The starting design is a 70-residue helical minibinder set against a methylated-DNA--protein-cysteine methyltransferase, a DNA repair protein, from an unclassified member of the Acidobacteriota.

Target sequence: MVYMTTFKSPIGALSIAAHGSRVCLLEFEGRVNARRMLEHWYPGDPIAEAPDPGGAVAALHAYFTGRLGALDGVEVEMHGTPFQRRVWEALRSVRAGTTTSYAAIARTIGSPSAVRAVGAANGANPVAVIVPCHRVIGSNGSLTGYGGGLDRKRWLLAHEGHWLCFEDQNMS

Starting binder sequence: SDADDREEIEALREMASEHLEFIAIYGVDFDDEVRRAEERLRRARRRGDVDEMFDAFDEARRLFNRWRAQ

Predicted starting complex, target first:
């Protein structure tokens, strides 16, 4: 059984899905046809509305109201290549309030020269926010990219207490 | 090293192939574009060129994004 809902967040509506108790999709609304992806990943499994797939709604509410570690315990089930899954697993060790680089992730997964492939895998993250691809930035501090747009990446980093905007570094 | 380059090429190719597989299963109007993208991936893999492979991956990614937004 696949369970779905929409969560209203400070950065827009999020489509959430879980397969059983594991969150498998979290995307900004309007960027993906979630039903198509779920039908491909779980052929023949019914899809139903539920209030809190995988506990993600409660966890996101806690995260957005200031409990920055609340997402750490959410179980995920991520569909992707073995390389992508290694990248996404490494992302789950990057705590709120910290950032890392694409090169550091490449080293962590044992593929130190595969920096562009890490960037590609980071951009393909199916479970936004919970798997923290927004915490990966360029080695020079630039935000570089984010599937939900740089405004959302900036917002999430600022919410977590990390001010990375070069324009703002000397404003205090 | 050559081993590091080969690993990155294969990682990009696998990600691109997965994108194209999704489209091939569900994308009725994309058949010719998928075939051309697959040939581009095979060519980049054969040449062992990371830059060509990244470009081929990016094409597959753009096709996938068009498909999944429908």
């Amino acid at each position: 059984m696949v369970y779905m809902t929409t969560f209203k967040s400070p950065i827009g509506a999020l489509s959430i899905a879980a397969h059983g108790s594991r969150v498998c999709l979290l995307e900004f609304e309007g960027r993906v046809n979630a039903r198509r992806m779920l039908e491909h990943w779980y052929p023949g499994d019914p899809i139903a509305e539920a209030p809190d797939p995988g506990g993600a709604v409660a966890a996101l509410h806690a995260y957005f109201t200031g409990r920055l570690g609340a997402l750490d315990g959410v179980e995920v089930e991520m569909h992707g290549t073995p390389f992508q899954r290694r990248v996404w697993e490494a992302l789950r060790s990057v705590r709120a309030g910290t950032t890392t680089s694409y090169a550091a992730i490449a080293r962590t997964i044992g593929s130190p020269s595969a920096v562009r492939a890490v960037g590609a895998a980071n951009g393909a993250n199916p479970v936004a926010v919970i798997v923290p691809c927004h915490r990966v930035i360029g080695s020079n501090g630039s935000l570089t990219g984010y599937g939900g747009g740089l405004d959302r990446k900036r917002w999430l980093l600022a919410h977590e207490g990390h001010w990375l905007c070069f324009e703002d570094q000397n404003m205090s | 090293s050559d081993a590091d380059d080969r690993e990155e090429i294969e990682a990009l190719r696998e990600m691109a192939s997965e994108h194209l597989e999704f489209i091939a299963i569900y994308g009725v109007d994309f058949d010719d574009e998928v075939r051309r993208a697959e040939e581009r991936l095979r060519r980049a893999r054969r040449r062992g060129d990371v830059d060509e492979m990244f470009d081929a991956f990016d094409e597959a990614r753009r096709l996938f994004n068009r498909w999944r937004a429908q």

Every structure and every effect on binding described here is computed by a predictive model, and none is measured.

The binder meets the target with helices 1 and 3. Early in helix 1, D4 rests against target S113, E7 hydrogen-bonds to S111, and E8 lies against A114, R116 and A117 while hydrogen-bonding to the backbone of the latter two. Binder A11, L12 and M15 cover a mostly nonpolar patch around target F83 and A117. Further along, E18 meets target G80, F22 lies against M37, H40 and W41, and Y26 hydrogen-bonds to H40.

On helix 3, D51 forms a salt bridge with target R116, and F54 leans on the same arginine. Binder F57 covers target A120, while F64, W67 and R68 sit along the stretch from target V32 to M37.

## Trial 1

The mutations E8T, V50L and R68L have a strongly negative predicted effect. The model cannot place the variant reliably, so there are no new contacts to read. In the baseline, binder E8 reaches the backbone of target R116 and A117, V50 only grazes R116, and R68 sits by V32 and N33. Threonine may be too short to replace the glutamate's hydrogen bonds, though the other mutations could contribute. The starting design remains the baseline.

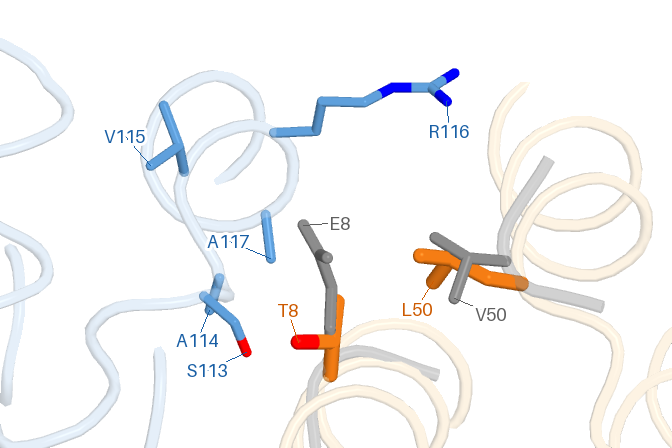
Binder mutations E8T and V50L beside target S113 to A117, with old side chains in gray, new ones in orange and target residues in blue. Throughout, dashed lines are the polar contacts of just the one model drawn; the description keeps to bonds found in a majority of the models.

## Trial 2

With E8I, A11S and L12M, the design is far less likely to bind, by the model. Again no dependable placement emerges. Isoleucine has no side-chain group to accept the hydrogen bonds that binder E8 makes, serine puts a hydroxyl next to target F83, and methionine is a more flexible neighbor for A117 than leucine. Mutation of E8 is the feature shared with trial 1. The baseline stays.

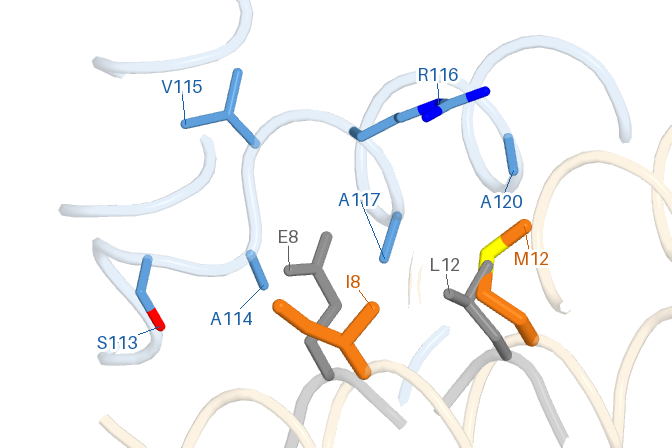
E8I and L12M, shown with target S113 to A117 and A120.

## Trial 3

E7I, E8D and E14L together give a large negative predicted effect. The variant's position on the target is uncertain. Aspartate keeps the charge of binder E8 but is one carbon shorter, so reach may matter as well as charge. However, E7I also removes the group that hydrogen-bonds to target S111, and E14L changes a residue that skims T81 and P82. None is kept.

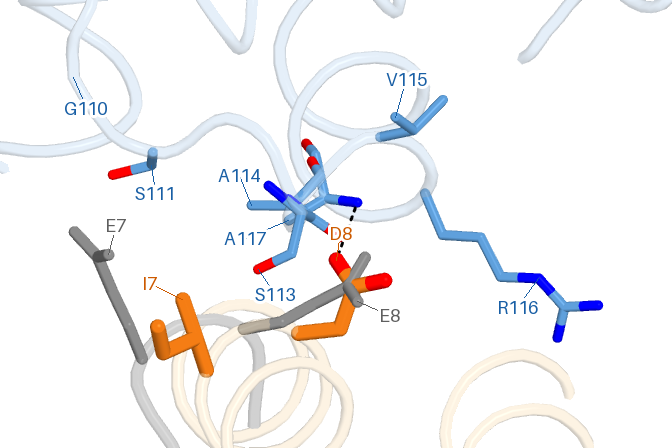
E8D and E7I beside target G110, S111 and S113 to A117.

## Trial 4

A11I, F22I and R68L make the design more likely to bind, by the model. Binder I11 keeps the contact with target F83 and extends to A117, plausibly filling space that alanine leaves open. L68 gives up the arginine's backbone hydrogen bond to target N33, but it lies against V32, R36 and M37 and removes a positive charge from beside R31.

Some contacts go. Binder I22 retains H40 but not M37 or W41, M15 leaves F83 and A120, and E18 slips away from G80. The gain belongs to the three mutations as a set, and all enter the baseline. Since R68L also appears in trial 1, it is unlikely to explain that loss alone.

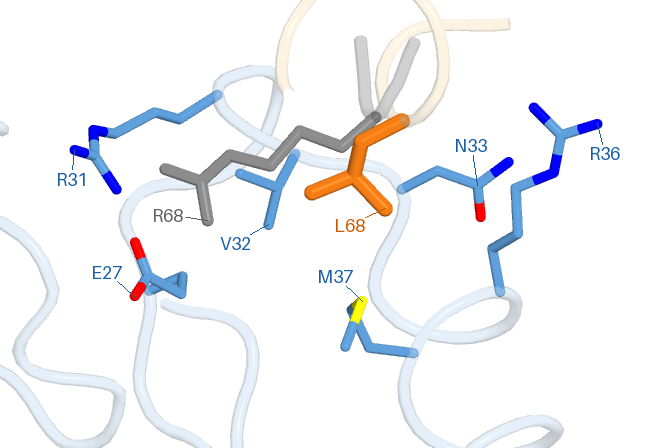
R68L with target E27, R31, V32, N33, R36 and M37.

## Trial 5

For L12M, E14I and E18L, the predicted effect is sharply negative. The model finds no trustworthy arrangement for the complex. In the baseline, binder L12 contacts target A117, while E14 and E18 only brush the area around T81. Replacing both glutamates makes this edge greasier and less charged, but such light contacts do not explain so large a loss. The trial 4 design stays as the baseline.

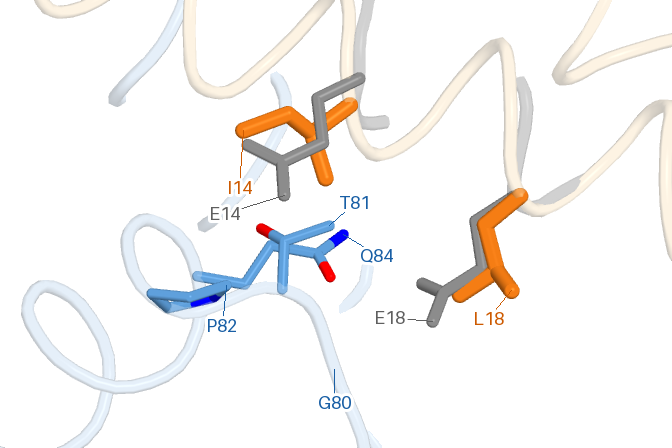
E18L and E14I near target G80, T81, P82 and Q84, with the variant laid onto the earlier design's pose.

## Trial 6

L12F, E18Y and V50L have a positive predicted effect. Binder F12 keeps the contact with target A117 and adds R116, whose long side chain offers a surface for an aromatic ring. Y18 settles against target G80 and T81, which the glutamate scarcely reaches. Glycine leaves the backbone exposed, and a flat ring may suit that surface. L50, like the valine before it, only grazes R116. The new aromatic contacts are a plausible source of the gain, though neither is tested alone. All three mutations join the baseline.

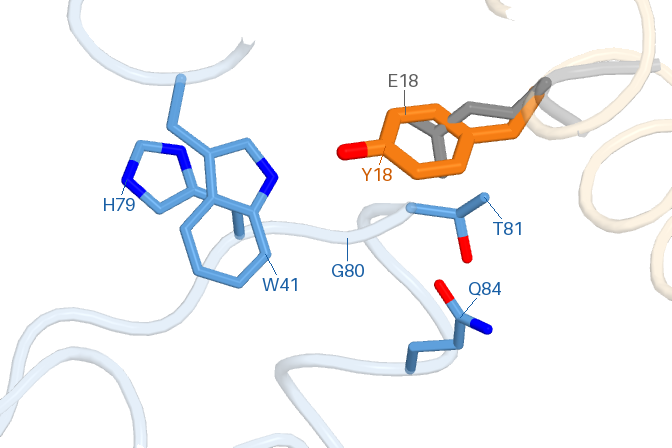
E18Y with target W41, H79, G80, T81 and Q84.

## Trial 7

The variant carrying L50V, F64H and L68M is much less likely to bind, by the model. Binder H64, smaller and more polar than phenylalanine, nearly loses target M37. M68 keeps V32, N33 and M37 but drops R36, and V50 remains marginal. Elsewhere, Y18 gains a hydrogen bond to target W41, while E8 loses its hydrogen bond to the R116 backbone and its nonpolar contacts with A114 and A117. Weaker cover of M37 and a loosened E8 could both contribute. The baseline is unchanged.

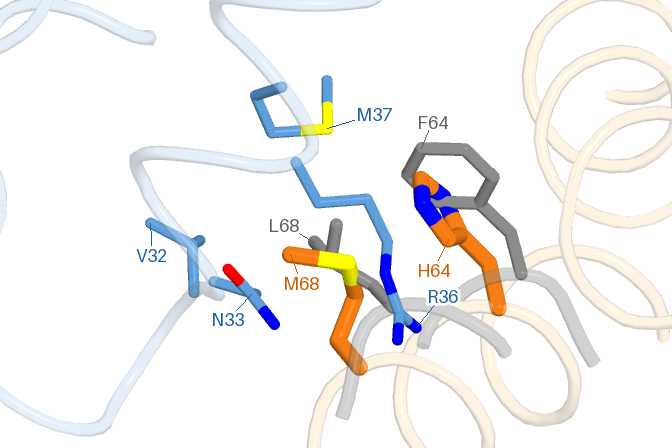
L68M and F64H beside target V32, N33, R36 and M37.

## Trial 8

E7F, L50D and F57L produce a large negative predicted effect. No reliable binding geometry is found. Phenylalanine cannot make the hydrogen bond from binder E7 to target S111, and leucine offers less surface than F57 to cover A120. Aspartate at 50 adds a negative charge next to binder D51 and is less favorable in a helix than leucine. These possible causes cannot be separated, and the baseline stands.

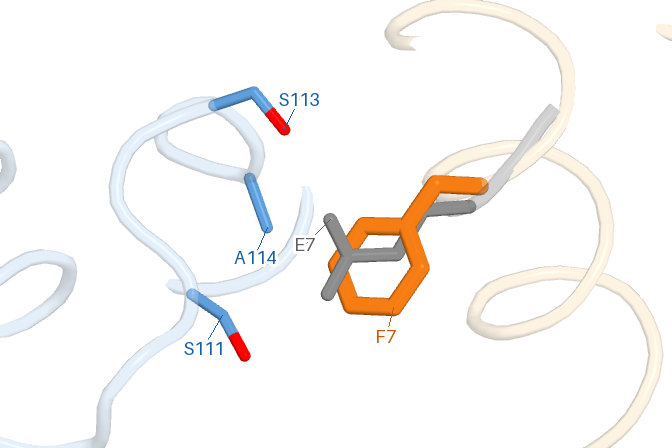
E7F with target S111, S113 and A114.

## Trial 9

With F12L, I22V and L68R, the design is about as likely to bind as the baseline, by the model. Binder L12 keeps target A117 but loses R116, and V22 still contacts H40. R68 again sits near the like charge of target R31, but it forms a salt bridge with E27 and a backbone hydrogen bond with N33. Elsewhere, E8 adds a hydrogen bond to the V115 backbone, W67 gains M37, and M15 trades A117 for A120.

Two of these mutations restore starting residues, so F12 and L68 appear replaceable, at least in this combination. That hints at a role for I11 and Y18 in the earlier gains. The trial 6 design remains the baseline.

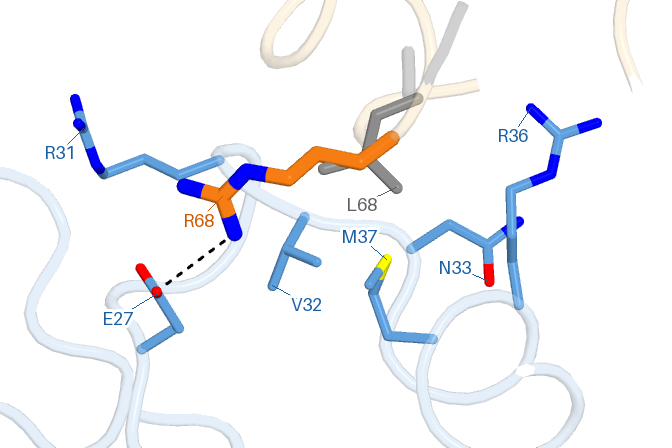
L68R among target E27, R31, V32, N33, R36 and M37.

## Trial 10

The predicted effect of I11M, Y26F and F64I is strongly negative. Binder M11 keeps target F83 but loses A117. F26 lacks the hydroxyl that bonds to H40 and lies against R36 and M37 instead, while I64 has no consistent partner. The binder as a whole moves. F12 and M15 gain nonpolar contacts, but E7 loses its hydrogen bond to S111, W67 loses its bond to R36, and I22 leaves H40. Binder Y26 and F64 may help hold the baseline in register, and the mutations are dropped.

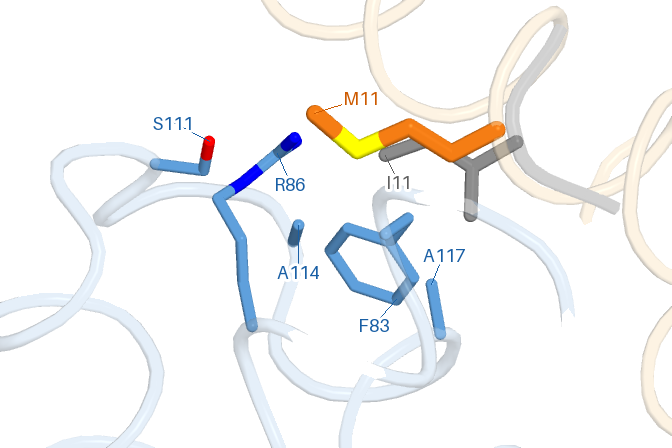
I11M with target F83, R86, S111, A114 and A117.

## Trial 11

I11H, I22V and Y26H leave the design less likely to bind, by the model. Binder H11 touches target F83 but not A117. V22 and H26 both stay against H40, and H26 preserves the hydrogen bond. E8 gains contacts with V115 and R116, and M15 regains F83. Because V22 is tolerated in trial 9 and H26 keeps tyrosine's contacts, the polar histidine at 11 is the likeliest cause, though it is not isolated. The baseline holds.

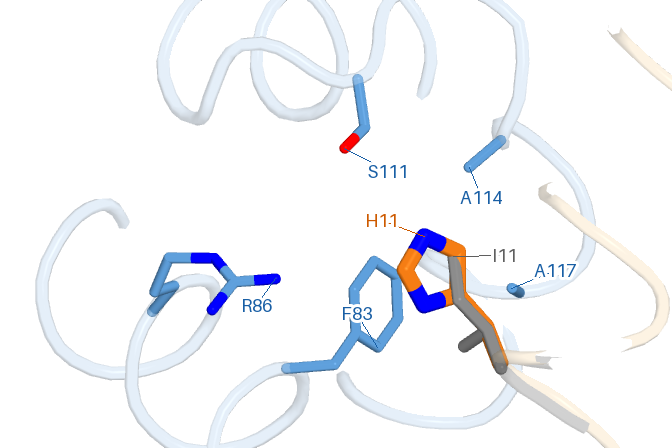
I11H with target F83, R86, S111, A114 and A117.

## Trial 12

Combining D4K, E7D and Y18T has a large negative predicted effect. Binder K4 still rests on target S113, although it reverses a charge near the helix's amino end, where acidic residues are usually favorable. The shorter D7 loses the hydrogen bond to S111. T18 leaves G80 and only skims T81, and M15 loses A117. Reduced reach at positions 7 and 18 is a reasonable explanation. Nothing is carried forward.

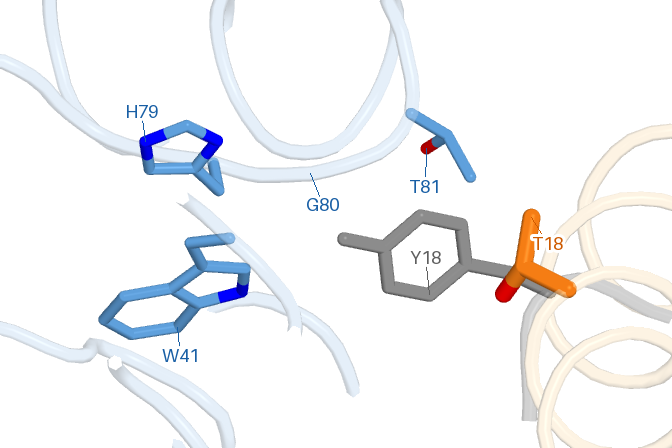
Y18T beside target W41, H79, G80 and T81.

## Trial 13

I11H, L50V and F54L make binding far less likely, by the model. This time binder H11 contacts both target F83 and A117, so any cost of histidine may lie in its polarity more than its reach. V50 stays peripheral. L54 largely withdraws from target R116, and the salt bridge from binder D51 disappears. E8 pairs with the arginine instead and loses its nonpolar contact with A117, while F12 gains A120. The ring of F54 may help position R116 for D51. The baseline is retained.

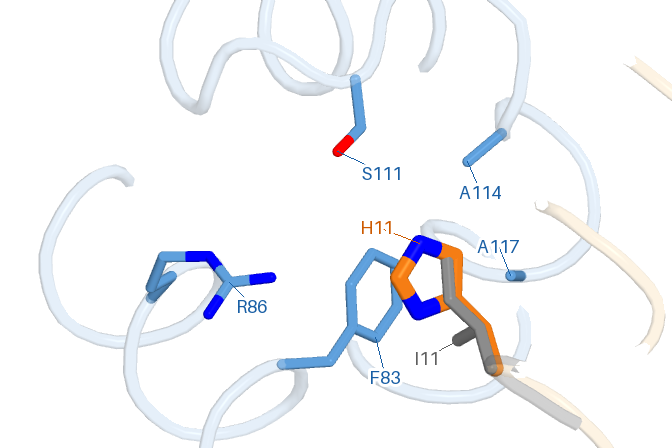
I11H shown against target F83, R86, S111, A114 and A117.

## Trial 14

For E8K, L68H and Q70Y, the model predicts a strongly negative effect. Binder K8 touches only target A114. Lysine cannot accept the backbone hydrogen bonds, and it brings a positive charge toward R116. The D51 salt bridge and the contact between I11 and A117 also vanish.

At the other end, binder H68 hydrogen-bonds to target E27, R31 and N33 but leaves V32, R36 and M37, and Y70 makes only glancing contact. Y18 gains a bond to W41, and W67 gains M37. These additions apparently do not offset the losses, and the baseline stays.

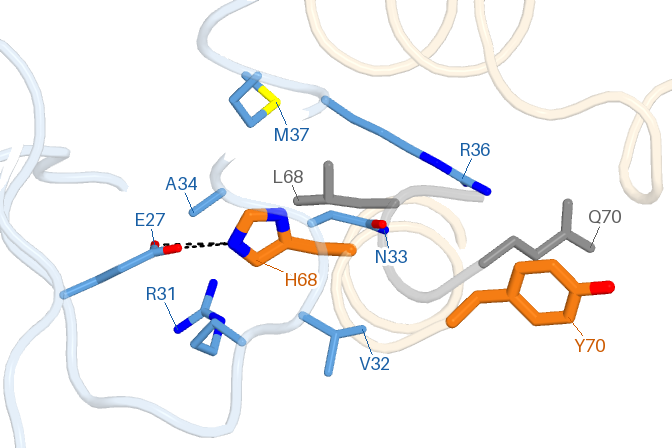
L68H and Q70Y with target E27, R31 to A34, R36 and M37.

## Trial 15

E8P, F12M and L68F yield a design that is much less likely to bind, by the model. Binder P8 rests on target S113 and A114 without the glutamate's hydrogen bonds. Proline may also distort helix 1, which would fit D4 losing S113. M12 trades target R116 for A120, and M15 gains A121. F68 keeps R36 and M37 and forms a backbone bond to N33, but leaves V32. The loss matches every other trial that replaces E8, and the baseline is kept.

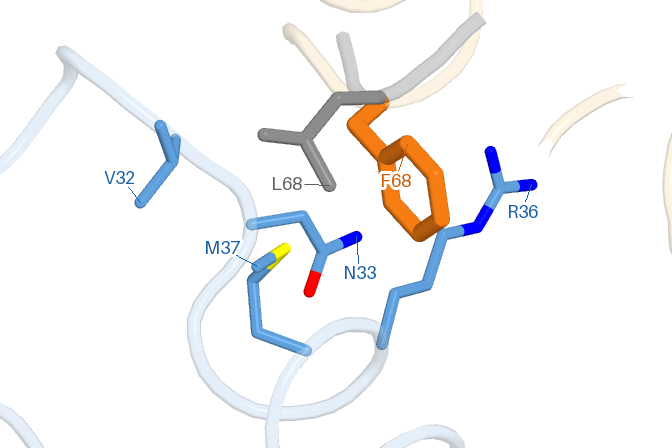
L68F with target V32, N33, R36 and M37.

## The best design

The trial 6 design is the best overall, carrying A11I, L12F, E18Y, F22I, V50L and R68L. By the model, it is far more likely to bind than the starting design, and its interface is predicted with confidence.

Final binder sequence: SDADDREEIEIFREMASYHLEIIAIYGVDFDDEVRRAEERLRRARRRGDLDEMFDAFDEARRLFNRWLAQ

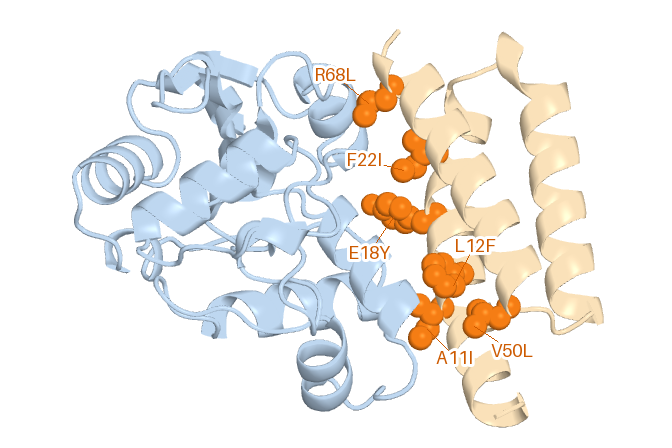
The whole final complex, with the target in pale blue, the binder in pale orange and side chains that differ from the start as orange spheres.

## What this target wants

Every trial changes several residues, so preferences at single positions are inferences. The predictions most consistently favor glutamate at binder position 8, reaching the backbone of target R116 and A117. Shorter, nonpolar, positive and proline replacements all accompany large predicted losses. They also favor glutamate at 7 for target S111, and D51 with aromatic F54 around R116.

For the patch at target F83 and A117, the predictions favor isoleucine at binder 11 over histidine or methionine, with leucine or phenylalanine at 12 and the untested M15 alongside. They favor tyrosine at 18 over G80 and T81, a hydrogen-bonding ring at 26 for H40, and phenylalanines at 57 and 64 over A120 and M37. Leucine at 50 is preferred too, though its slight contact does not explain why.

Binder position 22 appears to accept isoleucine or valine, and 68 leucine or arginine. The predictions argue against shortening the glutamates at 7 and 8, shrinking the aromatic residues of helix 3, or placing polar side chains against target F83 and M37.